Shaping a nanobody against a CdiI immunity protein

The target was a CdiI immunity protein domain-containing protein from Mycobacteriaceae. Its binding site spanned helices and adjoining loops, mixing hydrophobic and charged side chains. All structures and outcomes here were computed, and none was measured experimentally.

Target sequence: MTLGDDFSLSDAIALYLKRYPGKNDEEFNAQYGSASDSALAGVKSILREAMQIEPDWDRLSLNEAGDYVESVIHDRYPDLNAKALEAIGNYYTFLMR

Starting nanobody: EVQLVESGGGVVQPGGSLRLSCAASGFTLRRRNMYWYRQAAGIERELIASINIAGSAYYVDSVKGRFTISRDNSENTMYLQMNSLRAEDTGLYYCASGPQLFGDVLEYFLLYWGQGTLVTVSS

Co-folded model of the target and the binder:
């Protein structure tokens, strides 16, 4: 969490992951300029947290596990918007396929 | 709670052997790639071995033929067998877990780390 930051975390997540599994570093850095390091740190912190969630793999398909991860992240970060949550879920499912 | 706990480190003479263990709790190893890193004094942490979900192992050149990584999914534990140890193998050894597909930049920040176990190789 960043006090006094000048960016929406939802917007930063969506922009960082806009082309995923491709990179979007140029557009991200252009948008955030001198705040890029701070915005990226916030995005990476959330993505790291999402990848540590352990779905019940004995009961859930990959897509169901992605949905579960989205719900857990939303419970922890209620201010994240739907676009950001969907991006996080897609990130998770790609890496855990 | 998710934990990785390394054990098996110690002091050994050159040419000796050690077996490191990495026990996981709070998640299962079977859907994770697992890694051993080491950190010598004054040097950044370096990858030395990995094992993927399918059991395929990869080693850096400096340890090939001397170190063997393995996993036991039923015990939720990964191992590193270290043979023919040398003074330059001295360092803090970390296990780590991560997703199946790692890129260089994404790999480091996505890794979940143990606390490390110290290996000292000295006469």
């Amino acid at each position: 969490m960043t006090l006094g930051d000048d960016f929406s975390l939802s917007d930063a997540i969506a922009l960082y992951l806009k082309r995923y599994p491709g990179k979007n570093d140029e557009e991200f850095n252009a948008q955030y300029g001198s705040a890029s390091d701070s915005a990226l740190a916030g995005v990476k912190s959330i993505l790291r947290e999402a990848m540590q969630i352990e779905p019940d793999w004995d009961r859930l398909s990959l897509n169901e596990a992605g949905d579960y991860v989205e719900s857990v992240i939303h419970d922890r970060y209620p201010d994240l918007n739907a676009k950001a949550l969907e991006a996080i879920g897609n990130y998770y499912t790609f890496l855990m396929r | 709670e998710v934990q990785l706990v390394e054990s098996g480190g110690g002091v050994v003479q050159p040419g000796g052997s050690l077996r490191l263990s990495c026990a996981a709790s709070g998640f299962t190893l079977r859907r994770r790639n697992m890694y051993w890193y080491r950190q010598a004094a004054g040097i950044e942490r370096e990858l030395i071995a990995s094992i993927n979900i399918a059991g395929s192992a990869y080693y850096v050149d400096s340890v090939k033929g001397r170190f063997t990584i393995s996993r036991d999914n039923s015990e939720n534990t990964m191992y590193l067998q270290m043979n023919s140890l040398r003074a330059e193998d001295t360092g803090l050894y970390y296990c780590a877990s991560g997703p199946q597909l790692f890129g260089d930049v994404l790999e480091y920040f996505l890794l979940y780390w143990g606390q490390g176990t110290l290996v000292t190789v000295s006469s």

Initially, the binder's CDR1 loop met target Glu54, Trp57 and Asp58, while its CDR3 loop lay against target Arg48, Met51 and Leu95. Each set of mutations was made on the working design, the best nanobody so far, and compared with it.

Gln100Arg + Phe109Asp was predicted to be strongly deleterious. Binder Gln100 had only grazed the target, whereas Phe109 had rested against target Lys44 and Arg48. The variant had no reliable pose, so neither mutation could be singled out.

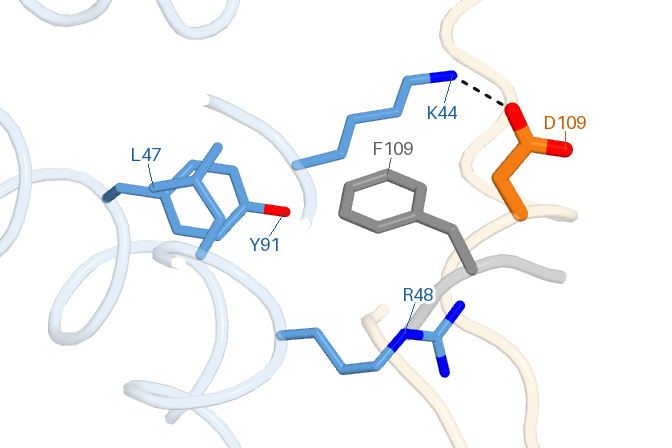
Phe109Asp is shown with target Lys44, Arg48 and Tyr91, the old side chain in gray, the new in orange and target residues in blue. In every panel, a dashed line is a polar contact in that particular model; only those that persist from model to model count as bonds in the text.

With Leu29Phe + Arg32Tyr + Leu106Val, the modelled interface improved. Binder Arg32 had formed a salt bridge with target Glu54 and a hydrogen bond to the target Met51 backbone. Tyrosine instead hydrogen-bonded to Glu54 and packed against it and target Met96, a mixed surface that plausibly suited a ring bearing a hydroxyl. Binder Gln100 also gained a backbone hydrogen bond with target Leu95. The other two new residues made no lasting contact, but all three mutations were kept.

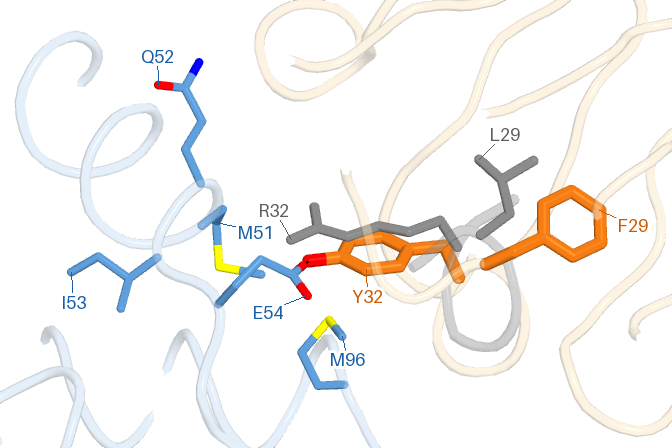
Arg32Tyr and Leu29Phe appear with target Met51, Glu54 and Met96.

Arg31Lys + Tyr112Phe was predicted to be neutral and was not adopted. Lysine still lay against target Trp57, and phenylalanine against target Gln52. Arginine's hydrogen bond to the target Met96 backbone disappeared, along with some contacts elsewhere, at no evident cost.

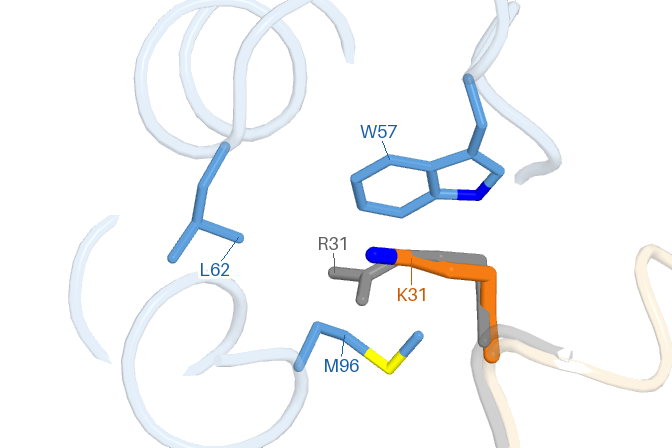
Arg31Lys is drawn with target Trp57, Leu62 and Met96.

Predicted affinity was far lower for Tyr32Asp + Leu111Asn, which could not be placed with confidence. Aspartate removed the ring that had covered target Glu54 and Met96, and probably repelled the glutamate. Binder Leu111 had only brushed target Arg48, though its loss may have contributed.

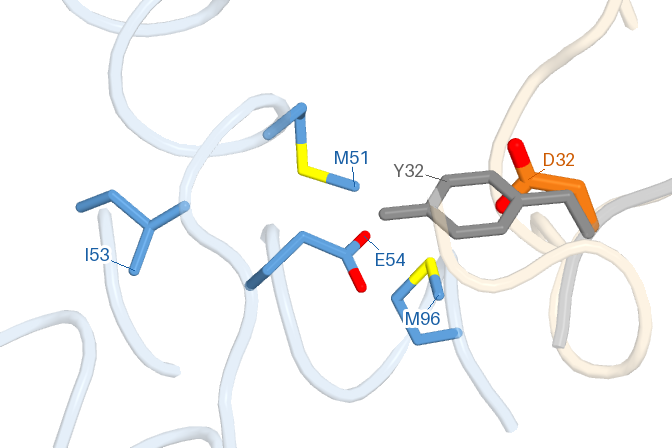
Tyr32Asp is laid onto the earlier pose, with target Glu54 and Met96.

Phe102Tyr + Leu110Glu made the modelled interface deteriorate sharply, leaving no dependable pose. Binder Phe102 had contacted target Tyr20 and Pro21, and binder Leu110 had sat against target Met51 and Tyr91. A charge on that hydrophobic patch seemed a likelier cause than the added hydroxyl.

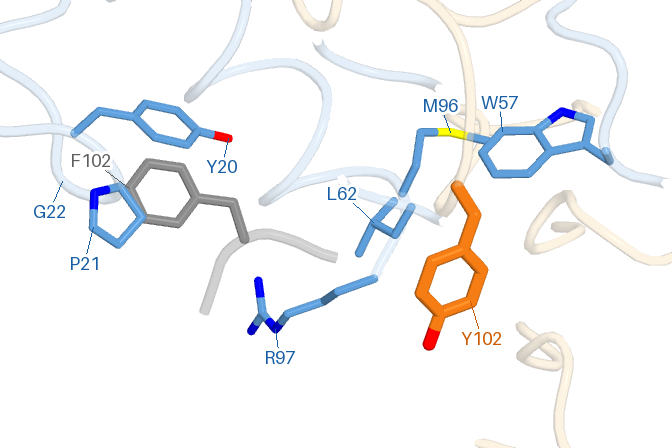
Phe102Tyr is superimposed on the earlier pose, with target Tyr20 and Pro21.

Phe102Ile + Glu107Asp was predicted to be beneficial and became the working design. Isoleucine kept the contact with target Tyr20 and traded target Pro21 for Phe94, while binder Gln100 gained a hydrogen bond to the Phe94 backbone and packing against target Leu95. The smaller hydrophobic side chain may have let the loop settle closer. Either acid at binder position 107 merely skimmed target Tyr91.

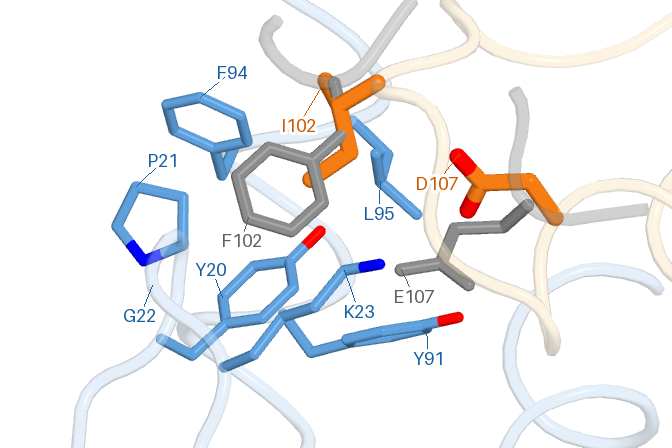
Phe102Ile and Glu107Asp appear with target Tyr20, Tyr91 and Phe94.

Ile53His + Val106Ile left predicted affinity about unchanged and was set aside. In CDR2, histidine turned a glancing contact with target Arg97 into packing and a hydrogen bond to its backbone, while binder position 106 stayed against target Lys44. The new bond perhaps only repaid the cost of displacing water.

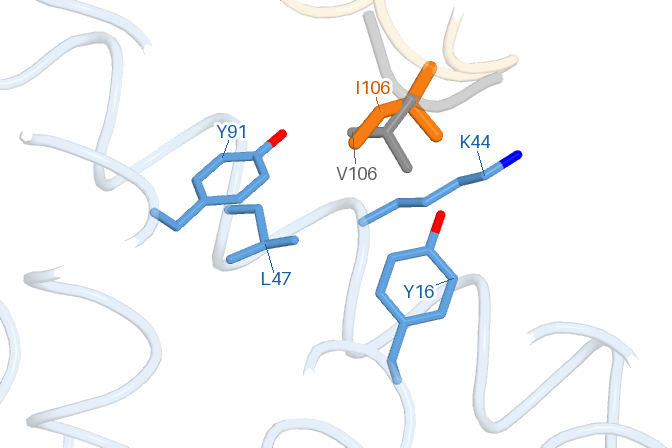
Val106Ile is shown with target Tyr16, Lys44 and Tyr91.

Arg30Ser + Leu110Phe was predicted to be harmful. Serine lost arginine's salt bridge with target Asp58 and its hydrogen bond to the target Trp57 backbone. Phenylalanine kept leucine's contacts with target Arg48 and Met51 and added target Leu47 and Tyr91, but broader packing apparently could not replace the polar anchor.

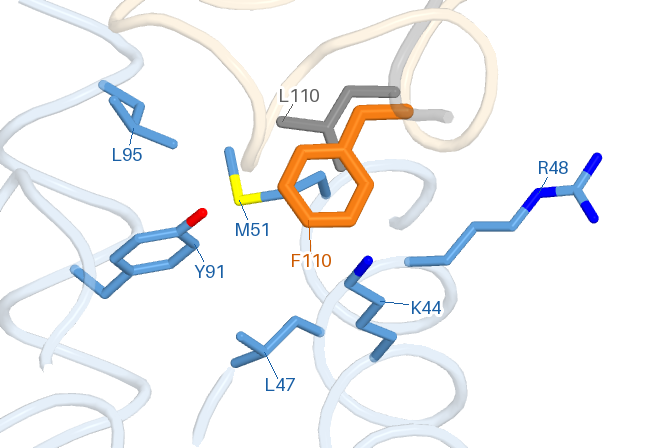
Leu110Phe is drawn with target Leu47, Arg48, Met51 and Tyr91.

After Arg31Gly + Pro99Asn + Ile102Leu, the modelled interface deteriorated greatly, and no clear pose emerged. Glycine removed the side chain that had lain on target Trp57, and asparagine put a polar group where proline had met target Met51 and Leu95. Both could have loosened their loops, although the milder change beside target Tyr20 and Phe94 could not be excluded.

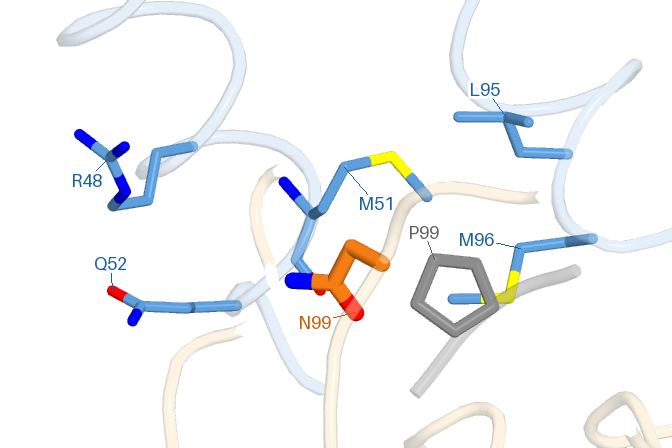
Pro99Asn appears with target Met51, Leu95 and Met96.

Arg31Phe + Val105Leu gave much lower predicted affinity. Phenylalanine touched target Trp57 and Glu54 but could not supply arginine's hydrogen bond to the target Met96 backbone, and binder Thr28 and Ile102 lost some packing. Binder position 105 made no steady contact either way. Since lysine had been tolerated without that bond, position 31 probably favored a long, positive side chain.

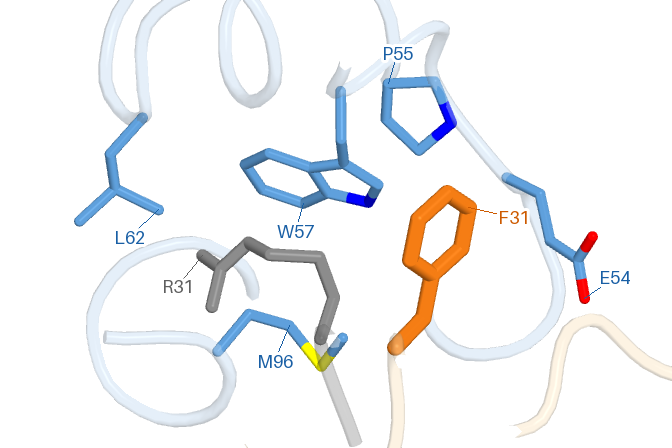
Arg31Phe is shown with target Glu54, Trp57 and Met96.

Thr28Tyr + Arg31His + Gln100Gly was predicted to be very harmful. Tyrosine exchanged threonine's hydrogen bonds with target Glu54 for one to target Asp56. Histidine stayed against target Trp57, but binder positions 31 and 100 lost their bonds to the target backbone from Phe94 to Met96. The pose shifted, plausibly because both loops lost anchors together.

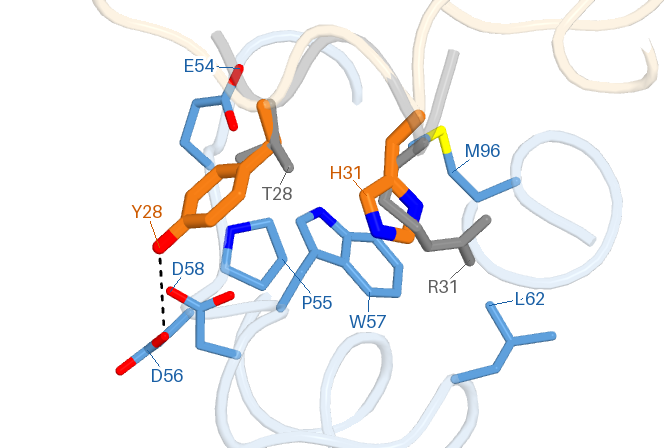
Thr28Tyr and Arg31His appear with target Glu54, Asp56 and Trp57.

For Arg31Asp + Val106Trp, predicted affinity was far lower and the pose unresolved. A short acid replaced the arginine that had reached target Trp57 and Met96, and may have been repelled by nearby target Glu54. Tryptophan may also have crowded the spot where valine had met target Lys44.

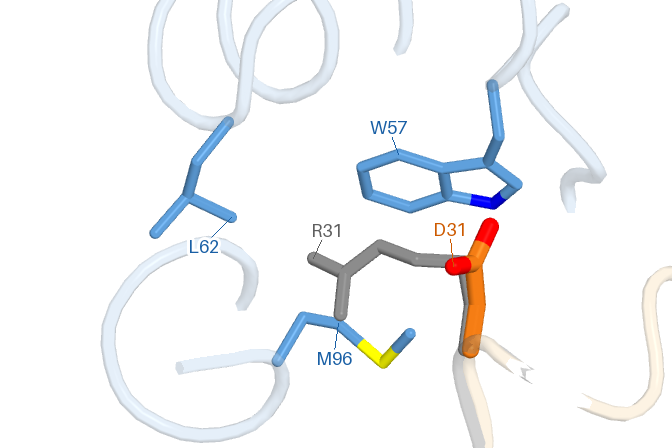
Arg31Asp is laid onto the earlier pose, with target Trp57 and Met96.

Phe27Tyr + Phe109Asp was predicted to be helpful and was carried forward. Aspartate replaced phenylalanine's packing against target Lys44 and Arg48, and its backbone hydrogen bond, with a salt bridge to Arg48. Binder position 27 still only grazed target Glu54, so charge pairing was the likelier explanation. The earlier result with Phe109Asp may therefore have reflected Gln100Arg or the different background.

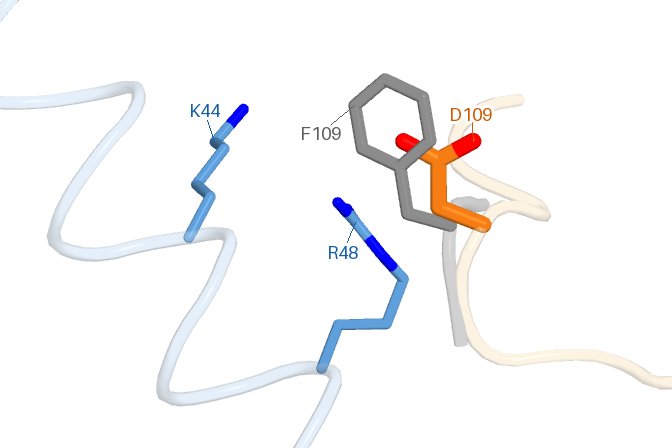
Phe109Asp is drawn with target Lys44 and Arg48.

The modelled interface deteriorated severely with Pro99Leu + Gln100Ile, which yielded no trustworthy pose. Proline had fitted against target Met51 and Leu95, and glutamine had hydrogen-bonded to the backbone of target Phe94 and Leu95. Hydrophobic bulk apparently could not stand in for this rigid ring and its polar neighbor.

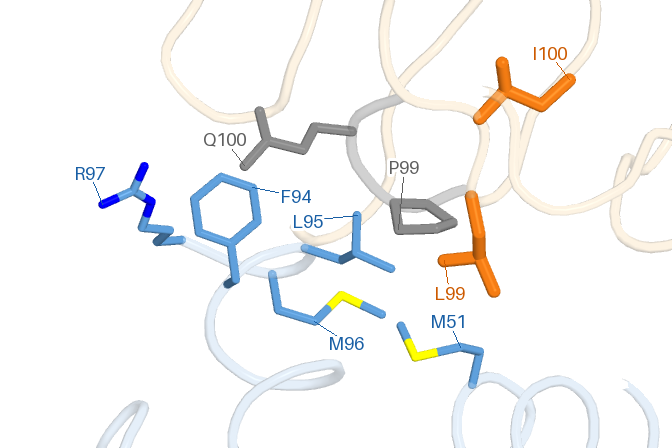
Pro99Leu and Gln100Ile appear with target Met51, Phe94 and Leu95.

Thr28Ser + Arg31Gln + Pro99Thr was predicted to be highly deleterious. The mutations removed a methyl group and a positive charge from residues beside target Trp57, and the ring beside target Met51 and Leu95. Without a reliable pose, their effects could not be separated.

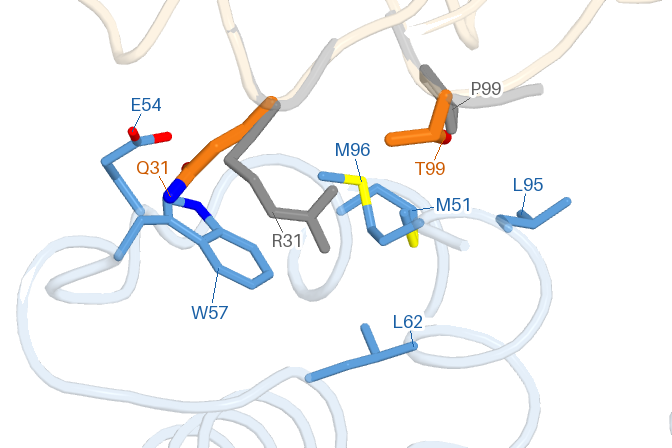
Pro99Thr and Arg31Gln are superimposed on the earlier pose, with target Met51, Trp57 and Leu95.

Ile53Thr + Asp107Ser lowered predicted affinity greatly. Binder Ile53 had scarcely reached target Met96 and Arg97, and neither threonine nor either residue at binder position 107 held a steady contact. Binder Arg30 lost its bond to the target Trp57 backbone, and binder Tyr32 its packing against target Glu54, but the contacts did not explain so large an effect.

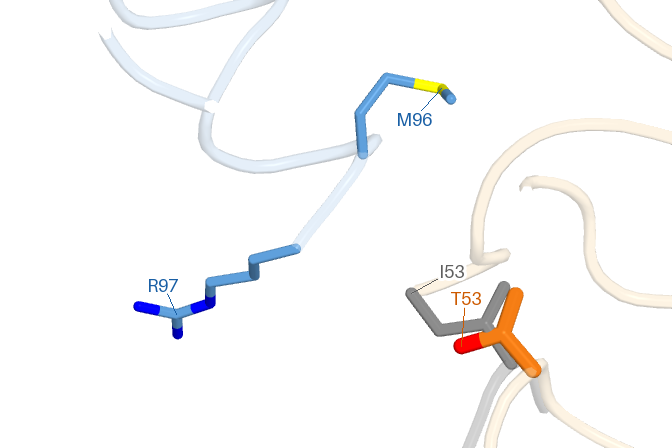
Ile53Thr is shown with target Met96 and Arg97.

The best design overall carried Phe27Tyr + Leu29Phe + Arg32Tyr + Phe102Ile + Leu106Val + Glu107Asp + Phe109Asp. Its interface was modelled with confidence, and its predicted affinity was far higher than the starting nanobody's.

Final sequence: EVQLVESGGGVVQPGGSLRLSCAASGYTFRRYNMYWYRQAAGIERELIASINIAGSAYYVDSVKGRFTISRDNSENTMYLQMNSLRAEDTGLYYCASGPQLIGDVVDYDLLYWGQGTLVTVSS

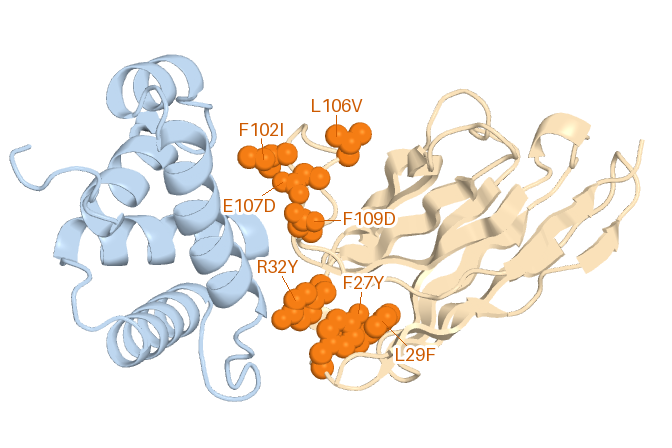
The whole final complex shows the target in pale blue and the binder in pale orange, with side chains that differ from the start as orange spheres.

In the binder's CDR1, the predictions favored Thr28 and Tyr32 hydrogen-bonding to target Glu54, Arg30 pairing with target Asp58, and a long, positive side chain at position 31 against target Trp57. In CDR3, they favored rigid Pro99 and hydrophobic Leu110 around target Met51, polar Gln100 along the backbone of target Phe94 and Leu95, a compact hydrophobic residue at 102 against target Tyr20 and Phe94, and an acid at 109 facing target Arg48. They disfavored designs with acids at binder positions 31, 32 or 110, and those replacing Arg30, Pro99 or Gln100. Because mutations always came in groups, each of these preferences remained an inference.